# A nanobody on the first helix of a fish acyl-CoA ligase

## The starting design and how it sits

The target is a long-chain-fatty-acid–CoA ligase from a teleost fish, possibly one domain of it. The binder is a nanobody of 118 residues, and both chains are numbered sequentially.

Target sequence: MEGENVATNEVTDILITVDCIEEANVYGVKVPGHEGRIGMAAVKLKDGHEFDGSDTYECVKTSLPIYARPRFIRIQNSLALTGTFKKIKAKLAEDGFNPATIHDPLYILDENKGYIPMTQEMYDSISSGRVRL

Starting nanobody: QVQLVETGGGLVQPGGSLKLSCAASGSISDDHLLGWYRQAPGKQRELVATMLGDIPFNSEDSVKGRFTISRDNAKNTVYLQMNSLKPEDTAVYYCNAVKIWDDDDNYWGQGTQVTVSS

Modelled complex:
């Protein structure tokens, strides 16, 4: 608790209440043209579950204010990581949200549809400034 | 840079009330998690209450119903209203502001003493 941002711990606690989610690491990523960082979560799914973007969004929407909602989700089958929590989150933050370099499934929050699959076209639009987050 | 200054601590009888203020000397935005923490002698610092934007976010079970966090954006100030005070509420109370997604912007005040006499 003391070495960590308590807000990210609370976001994690909310995410693991979602039926399909077993574990989560939340962190901030840099987005071109954006001051500061935008929220992202790396999640491990429960065995036998597929990611449910609509259910996840309903949980996030009802439990978290808009500024605490992760805009991106990365699916990792294993969060059993080498190193410390800080090193793990620093590497995740460094990886960012680019589907060209990240082989895990990526999702982006759409205000009407929930978490939908992230495409290269969506990433390019965000990075060029055509779409504002 | 943000500086946080707490005021409003003091000595109070059990059952009494105090209102703590935390004045910020810098920009506080809606994506700052604002919070009050407390530390009694010989104990670890513990969360009391937090808010994000204008919405209370989390509070410690023993203070629910008794303590209320709020803010005044025009005065750049966050408050903690403490009612029904008990001797176990005796502690130094600290104000905190941190950007939720950028841990490097984490600011603490120097604290204000609250003493609830038995």
């Amino acid at each position: 608790m003391e070495g960590e941002n308590v807000a990210t711990n609370e976001v994690t606690d909310i995410l693991i209440t979602v039926d399909c989610i077993e574990e989560a690491n939340v962190y901030g990523v840099k987005v071109p043209g954006h001051e500061g960082r935008i929220g992202m979560a790396a999640v491990k799914l429960k065995d036998g579950h597929e990611f449910d973007g609509s259910d996840t969004y309903e949980c996030v929407k009802t439990s978290l204010p808009i500024y605490a909602r992760p805009r991106f989700i990365r699916i990792q089958n294993s969060l059993a990581l080498t190193g410390t929590f800080k090193k793990i989150k620093a590497k995740l933050a460094e990886d960012g949200f680019n589907p060209a370099t990240i082989h895990d499934p990526l999702y982006i929050l759409d205000e009407n549809k929930g978490y939908i699959p992230m495409t290269q076209e969506m990433y390019d639009s965000i990075s060029s400034g055509r779409v504002r987050l | 840079q943000v500086q946080l200054v707490e005021t409003g601590g003091g000595l109070v009888q059990p059952g009494g009330s105090l209102k703590l203020s935390c004045a910020a000397s810098g920009s506080i935005s809606d994506d700052h998690l604002l919070g009050w923490y407390r530390q009694a002698p010989g104990k670890q610092r513990e969360l009391v209450a937090t808010m994000l934007g204008d919405i209370p976010f989390n509070s410690e079970d023993s203070v629910k119903g008794r303590f209320t966090i709020s803010r005044d954006n025009a005065k750049n100030t966050v408050y903690l209203q403490m009612n029904s005070l008990k001797p176990e509420d005796t502690a130094v109370y600290y104000c905190n502001a941190v950007k939720i997604w950028d841990d490097d912007d984490n600011y603490w005040g120097q604290g204000t003493q609250v003493t609830v006499s038995s």

Structures and changes in binding alike are what a computational model predicts; none has been observed in an experiment.

In the modelled complex, the binder's three CDR loops cover the target's first helix (Gly3 to Ile14), the segment from Ser63 to Ala68, and two neighboring strands. The binder's Trp101, in CDR3, has the widest reach: it lies against the target's Thr8, Val11, Val26, Tyr27, Gly28, Arg37, Ile38, Gly39 and Ala68, and its side chain hydrogen-bonds to the backbone of Tyr67. Beside it, Ile100 rests on Ala7 and Ala68. From CDR2, Phe57 covers Ala7, Glu10, Leu64 and Pro65, Leu52 meets Tyr67 and Ala68, and Asn58 hydrogen-bonds to Glu10. From CDR1, Leu33 sits on Ala7 and Asp30 hydrogen-bonds to Tyr67.

## The first helix and Tyr67

The first mutant carries p.Asp103His, in CDR3. In the starting design Asp103 hydrogen-bonds to the target's Asn5. In silico, the p.Asp103His variant's affinity is on par with the starting design, which stays the running best. His103 now lies against Glu4, and the binder's Asp31 gains contact with Tyr67. Perhaps one polar contact simply replaces another.

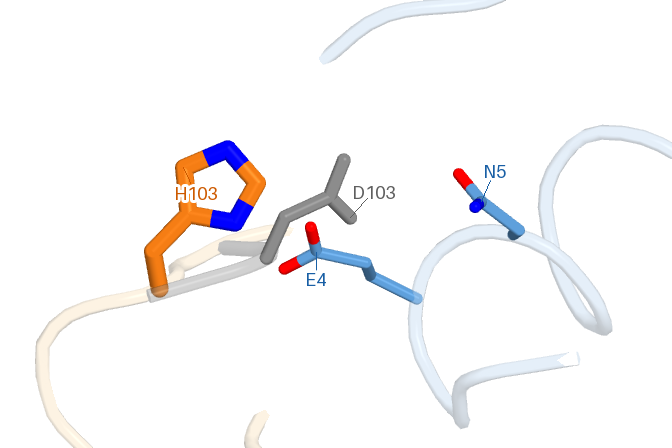
Close-up of p.Asp103His, with the target's Glu4 and Asn5 in blue, the old side chain in gray and the new one in orange. These views use one predicted model apiece and draw its polar contacts as dashes; the discussion ignores those that don't recur across predictions.

The next mutant combines p.Asp30Asn + p.Phe57Met. Asp30 hydrogen-bonds to Tyr67 and lies against it; Phe57 spans Ala7, Glu10, Leu64 and Pro65. The pair seems not to matter for binding, by the model's estimate, and the running best is unchanged. Asn30 keeps its contact with Tyr67 but not the hydrogen bond, while Met57 retains only Pro65. These losses look tolerable, perhaps because the larger contacts elsewhere remain.

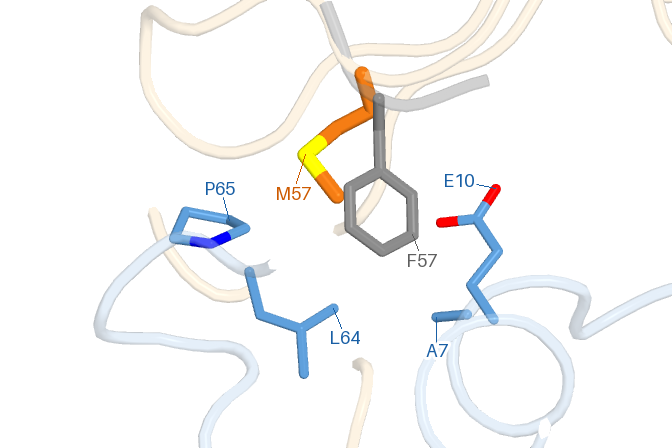
Close-up of p.Phe57Met, with the target's Ala7, Glu10, Leu64 and Pro65.

Three substitutions come together in p.Asp31Tyr + p.Ile100Leu + p.Trp101Ile. Asp31 only grazes Tyr67, whereas Ile100 and Trp101 fill the center of the interface, and the backbone of Ile100 also hydrogen-bonds to Asn5. For this variant, the predicted strength of binding shrinks greatly, and the running best stands. The model finds no pose it trusts, so there are no new contacts to read. Isoleucine is smaller than tryptophan and cannot hydrogen-bond through its side chain, which may matter here, but the three substitutions are not separated.

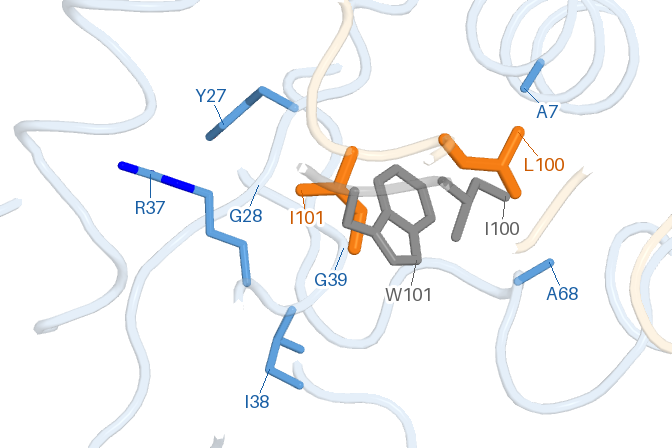
Close-up of p.Trp101Ile and p.Ile100Leu, with the target's Ala7, Tyr27, Gly28, Arg37, Ile38, Gly39 and Ala68.

At the edge of CDR1, p.Asp31Ala removes the charged side chain that grazes Tyr67. In silico, the p.Asp31Ala variant's affinity is on par with the running best, which is kept. Ala31 has no lasting contact with the target, while the binder's framework residue Leu47 gains one with Val6. Asp31 contributes so little contact that its loss is probably cheap.

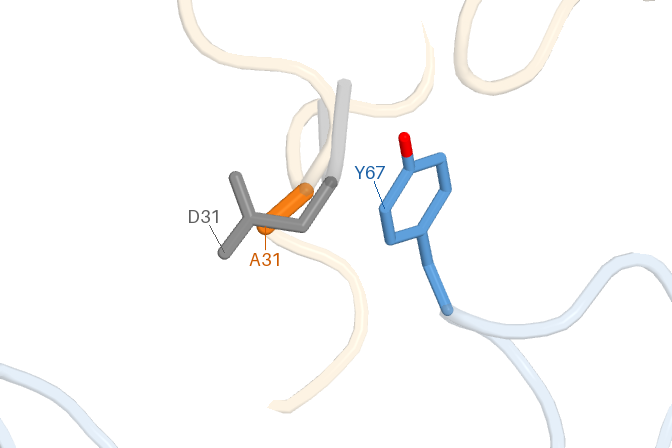
Close-up of p.Asp31Ala, with the target's Tyr67.

Another mutant pairs p.Asn58Asp + p.Ile100Arg. Asn58 hydrogen-bonds to the target's Glu10; Ile100 rests on Ala7 and Ala68, with its backbone bonded to Asn5. The pair seems to hurt binding badly, according to the model, and is not carried forward. Again no pose is reliable. Asp58 would bring a negative charge close to Glu10, and Arg100 would place a positive one among small apolar side chains; either could be costly, and this mutant cannot say which is.

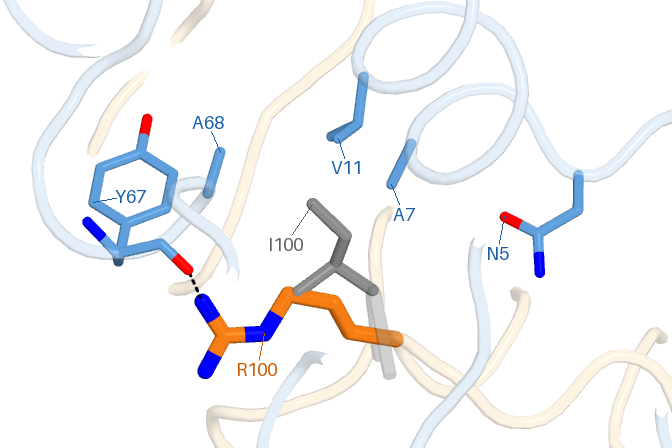
Close-up of p.Ile100Arg, with the target's Asn5, Ala7, Val11, Tyr67 and Ala68.

Methionine returns in p.Phe57Met + p.Lys99Asn. Phe57 has the contacts described above, and Lys99 hydrogen-bonds to Asn5 through its backbone. For this variant, the strength of binding persists in the prediction, and the running best is still the starting design. Met57 now touches Glu10, and Asn99 merely brushes Ala7. Ile100 loses its backbone bond to Asn5. Trp101 gives up Thr8 and Val11 but gains Arg69 and a backbone bond with Gly28, and Ile55 reaches Pro65. Gains and losses may roughly cancel.

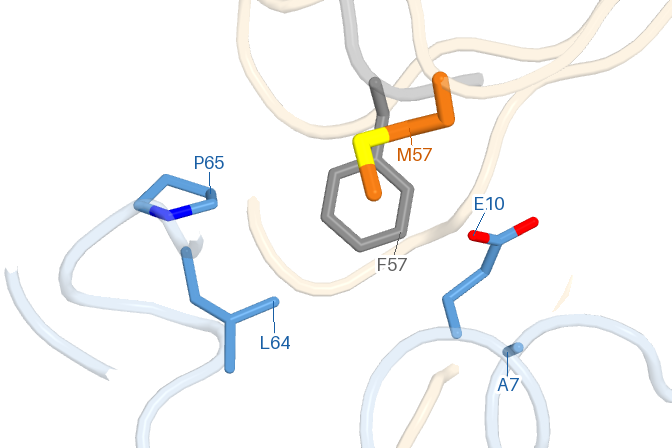
Close-up of p.Phe57Met in the mutant that also carries p.Lys99Asn, with the target's Ala7, Glu10, Leu64 and Pro65.

## Around Glu10

The next mutant joins p.His32Tyr + p.Leu33His + p.Ile55Leu. Of the three original residues, only Leu33 has a steady contact, with Ala7. In silico, the triple variant's affinity is improved over the running best, and all three substitutions are carried forward. His33 touches Val6 and Ala7 and hydrogen-bonds to Glu10. Thr50 also bonds to Glu10, and Phe57 reaches Ile14 while leaving Pro65. Tyr32 makes no steady contact, and Leu55 just grazes Ser63. A polar partner for Glu10 is a plausible source of the gain, though the three changes arrive together.

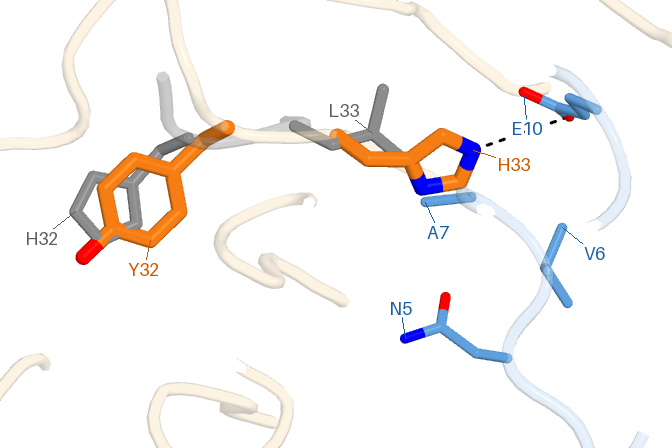
Close-up of p.Leu33His and p.His32Tyr, with the target's Asn5, Val6, Ala7 and Glu10.

A single substitution, p.His33Ile, now tests that position alone, where His33 contacts Val6 and Ala7 and bonds to Glu10. It seems to hurt binding severely, in the model's view, so His33 stays. Ile33 keeps only Ala7. Thr50 loses its bond to Glu10 and Phe57 its contact with Ile14, although the backbone of Ile100 regains Asn5. Isoleucine's side chain cannot hydrogen-bond, which probably leaves the charged Glu10 poorly satisfied.

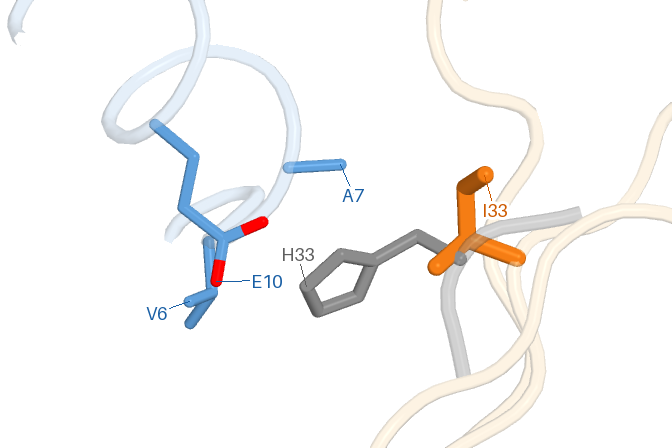
Close-up of p.His33Ile, with the target's Val6, Ala7 and Glu10.

## Glu4 and the Arg37 strand

In CDR3, p.Asp103His is tried again, this time as p.Asp103His + p.Asp104Glu. Asp103 bonds to Asn5; Asp104 has no steady contact. For this variant, the predicted strength of binding grows, and both substitutions join the running best. His103 lies against Glu4, as does Val98; Tyr37 gains Val6, and Thr50 adds packing to its bond with Glu10. Glu104 touches nothing steadily. Since p.Asp103His alone left the starting design level, the gain may come from Glu104, the newer background or both; the contacts do not settle it.

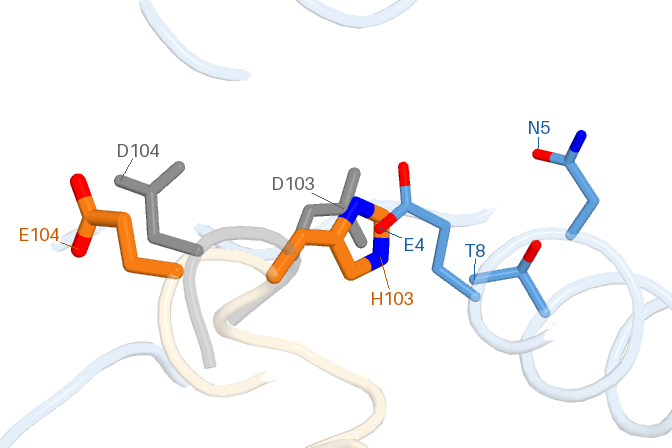
Close-up of p.Asp103His and p.Asp104Glu, with the target's Glu4, Asn5 and Thr8.

Three positions change in p.His33Leu + p.Phe57Met + p.His103Glu. His33 bonds to Glu10, Phe57 covers Glu10, Ile14 and Leu64, and His103 meets Glu4. In silico, this variant's affinity is far below that of the running best, which remains in place. Leu33 still touches Val6, Ala7 and Glu10, but without a hydrogen bond. Met57 keeps only Glu10, and Glu103 grazes Glu4, Asn5 and Thr8. Asp102 gains a salt bridge with Arg37, while Tyr37 loses Val6 and Thr50 its packing on Glu10. The missing bond at position 33 fits the p.His33Ile result, but the other two substitutions may share the blame.

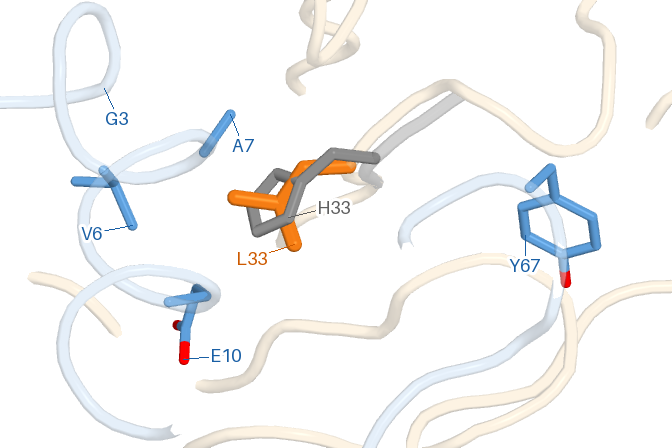
Close-up of p.His33Leu, with the target's Gly3, Val6, Ala7, Glu10 and Tyr67.

The mutant p.Thr50Ile + p.Trp101Gln + p.Asp102Lys alters both ends of the interface. Thr50 bonds to Glu10, Trp101 spans the strands and bonds to the backbone of Tyr67, and Asp102 lies against Arg37. The combination seems strongly harmful to binding, as predicted, and is dropped. No dependable pose emerges. Lys102 would set a positive charge beside Arg37, one likely problem among several possible ones.

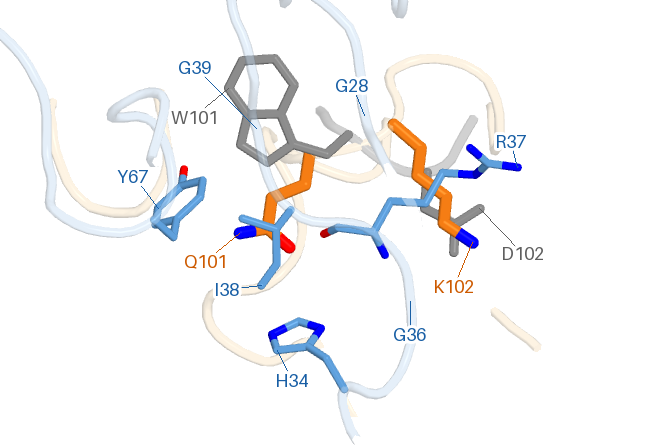
Close-up of p.Trp101Gln and p.Asp102Lys, laid onto the earlier design's pose, with the target's Gly28, His34, Gly36, Arg37, Ile38, Gly39 and Tyr67.

## The Pro65 loop and Tyr67

In CDR2, p.Leu52Asn replaces a leucine that now rests on Pro65. For this variant, the strength of binding persists, by prediction, and Leu52 is retained. Asn52 still meets Pro65 and hydrogen-bonds to the backbone of Ser63, and Arg45 forms a backbone bond with Met1. In exchange, His33 loses Val6, Thr50 its packing on Glu10 and Phe57 its contact with Leu64. The new hydrogen bonds may offset these losses.

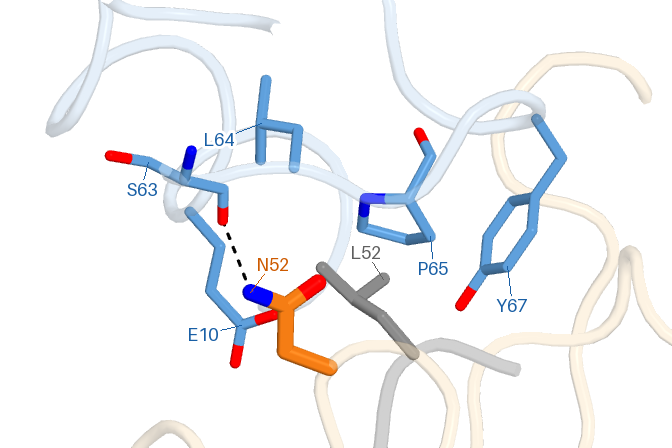
Close-up of p.Leu52Asn, with the target's Glu10, Ser63, Leu64, Pro65 and Tyr67.

The mutant p.Tyr32Asp + p.Thr50Asn + p.Asn58Ser changes one CDR1 and two CDR2 residues. The backbone of Tyr32 bonds to Tyr67, Thr50 bonds to Glu10, and Asn58 grazes Glu10. In silico, the variant's affinity has declined heavily relative to the running best, which carries on. With no trustworthy pose, the contacts cannot show which substitution is responsible.

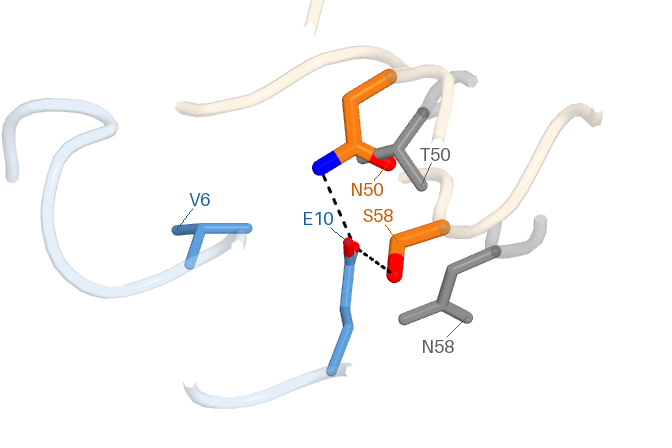
Close-up of p.Thr50Asn and p.Asn58Ser, with the target's Val6 and Glu10.

Position 52 changes again with p.Leu52Phe, where leucine touches Pro65. The substitution seems not to matter for binding, as modelled, and the running best is kept. Phe52 spreads over Glu10, Leu64, Pro65, Tyr67 and Ala68, and Asp102 gains Gly36 and the backbone of Arg37, while His33 loses Val6. The contacts do not explain why so much added surface brings no gain.

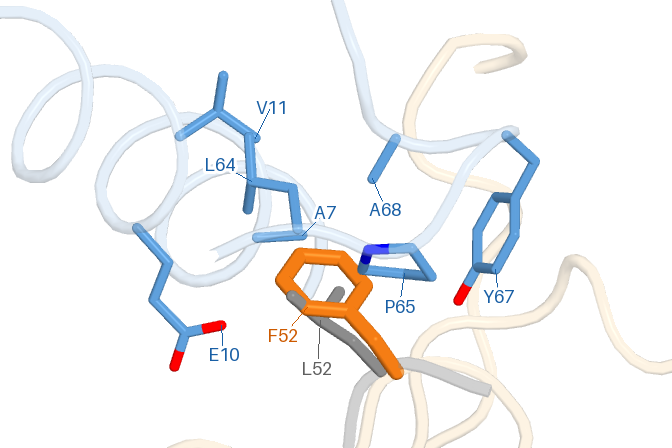
Close-up of p.Leu52Phe, with the target's Ala7, Glu10, Val11, Leu64, Pro65, Tyr67 and Ala68.

In CDR3, p.Ile100Gln acts alone on the isoleucine that rests against Tyr67. For this variant, the predicted strength of binding shrinks sharply, and Ile100 remains. The model offers no secure pose. A polar amide probably suits this largely apolar spot poorly.

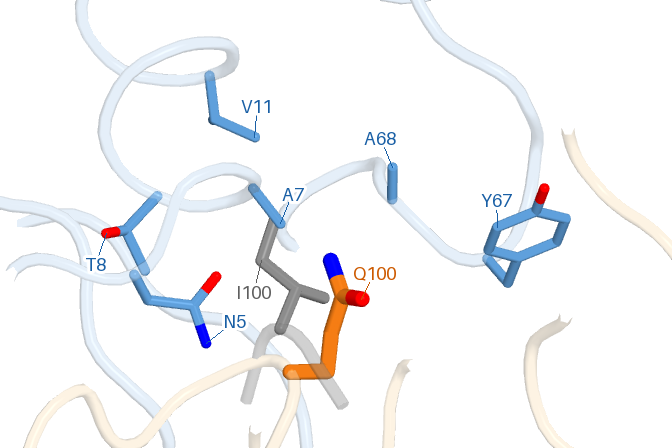
Close-up of p.Ile100Gln, with the target's Asn5, Ala7, Thr8, Val11, Tyr67 and Ala68.

The pair p.Tyr32Arg + p.Asn96Lys adds two positive charges. Tyr32 bonds to Tyr67 through its backbone, and Asn96 skims Gly3. In silico, the pair's affinity is far worse than the running best, which is unchanged. Arg32 only skims Tyr67, and Lys96 lies against Gly3. Leu52 gains Leu64, but Val6 loses both His33 and Tyr37, and Thr50 no longer packs on Glu10. This wider loosening may underlie the decline; the two substitutions are not separated.

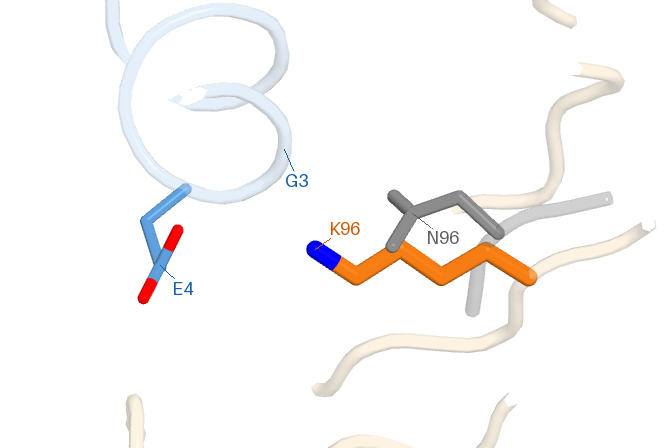
Close-up of p.Asn96Lys, with the target's Gly3 and Glu4.

## The far end of CDR3

The mutant p.Asp105Tyr changes a residue with no steady contact with the target. It seems to help binding, the model suggests, and becomes part of the running best. Tyr105 makes no steady contact either, so the contacts do not explain the gain.

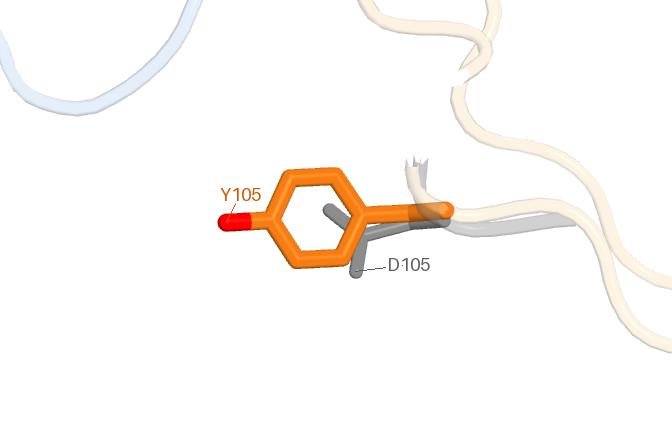
Close-up of p.Asp105Tyr, with no target residue close enough to be drawn.

## The whole complex

This last mutant is the overall best, with a predicted affinity far better than that of the starting design. It carries p.His32Tyr + p.Leu33His + p.Ile55Leu + p.Asp103His + p.Asp104Glu + p.Asp105Tyr.

Final nanobody: QVQLVETGGGLVQPGGSLKLSCAASGSISDDYHLGWYRQAPGKQRELVATMLGDLPFNSEDSVKGRFTISRDNAKNTVYLQMNSLKPEDTAVYYCNAVKIWDHEYNYWGQGTQVTVSS

In its confidently modelled interface, His33 and Thr50 both bond to Glu10, Trp101 keeps its place across the strands, Asp102 forms a salt bridge with Arg37, and Asn106 hydrogen-bonds to Glu4.

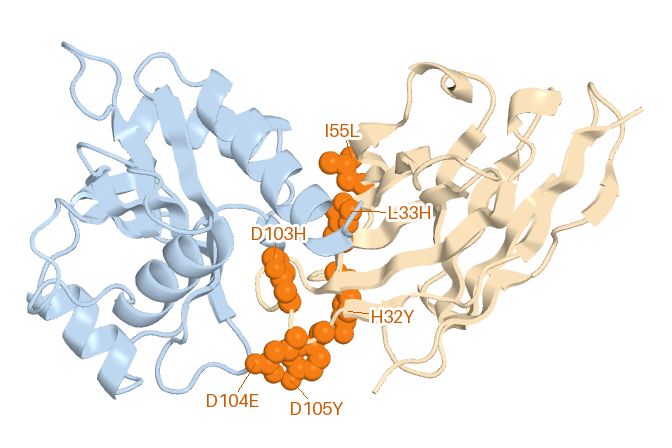
The whole final complex, with the target in pale blue, the binder in pale orange and the side chains that differ from the start as orange spheres.

## What this target wants from a binder

The predictions favor a polar side chain at position 33 that can hydrogen-bond to the target's Glu10: isoleucine alone is very costly there, and leucine fares badly in company. Position 100 favors an apolar residue. Glutamine alone fails, arginine fails alongside another change, and even leucine is unproven, having been tried only in a failing triple.

Trp101 is the broadest contact, and both mutants that replace it are predicted to be far worse, though never with that change alone. Keeping a large aromatic there is the cautious choice. So is keeping Thr50 near Glu10 and Asp102 near Arg37, where a positive charge looks unwise. Asn58 and Tyr32 also change only within failing combinations, apart from the favorable triple that introduces Tyr32.

Other positions are more forgiving. Position 52 accepts asparagine or phenylalanine, and position 31 accepts alanine. Methionine at 57 is tolerated in two pairs on the starting design, but appears in a failing triple later. Histidine at 103 is neutral alone and favorable beside Glu104, while glutamate at 103, near the target's Glu4, appears only in a failing combination. Finally, Tyr105 is a reminder that a predicted gain can come from a residue that does not touch the target.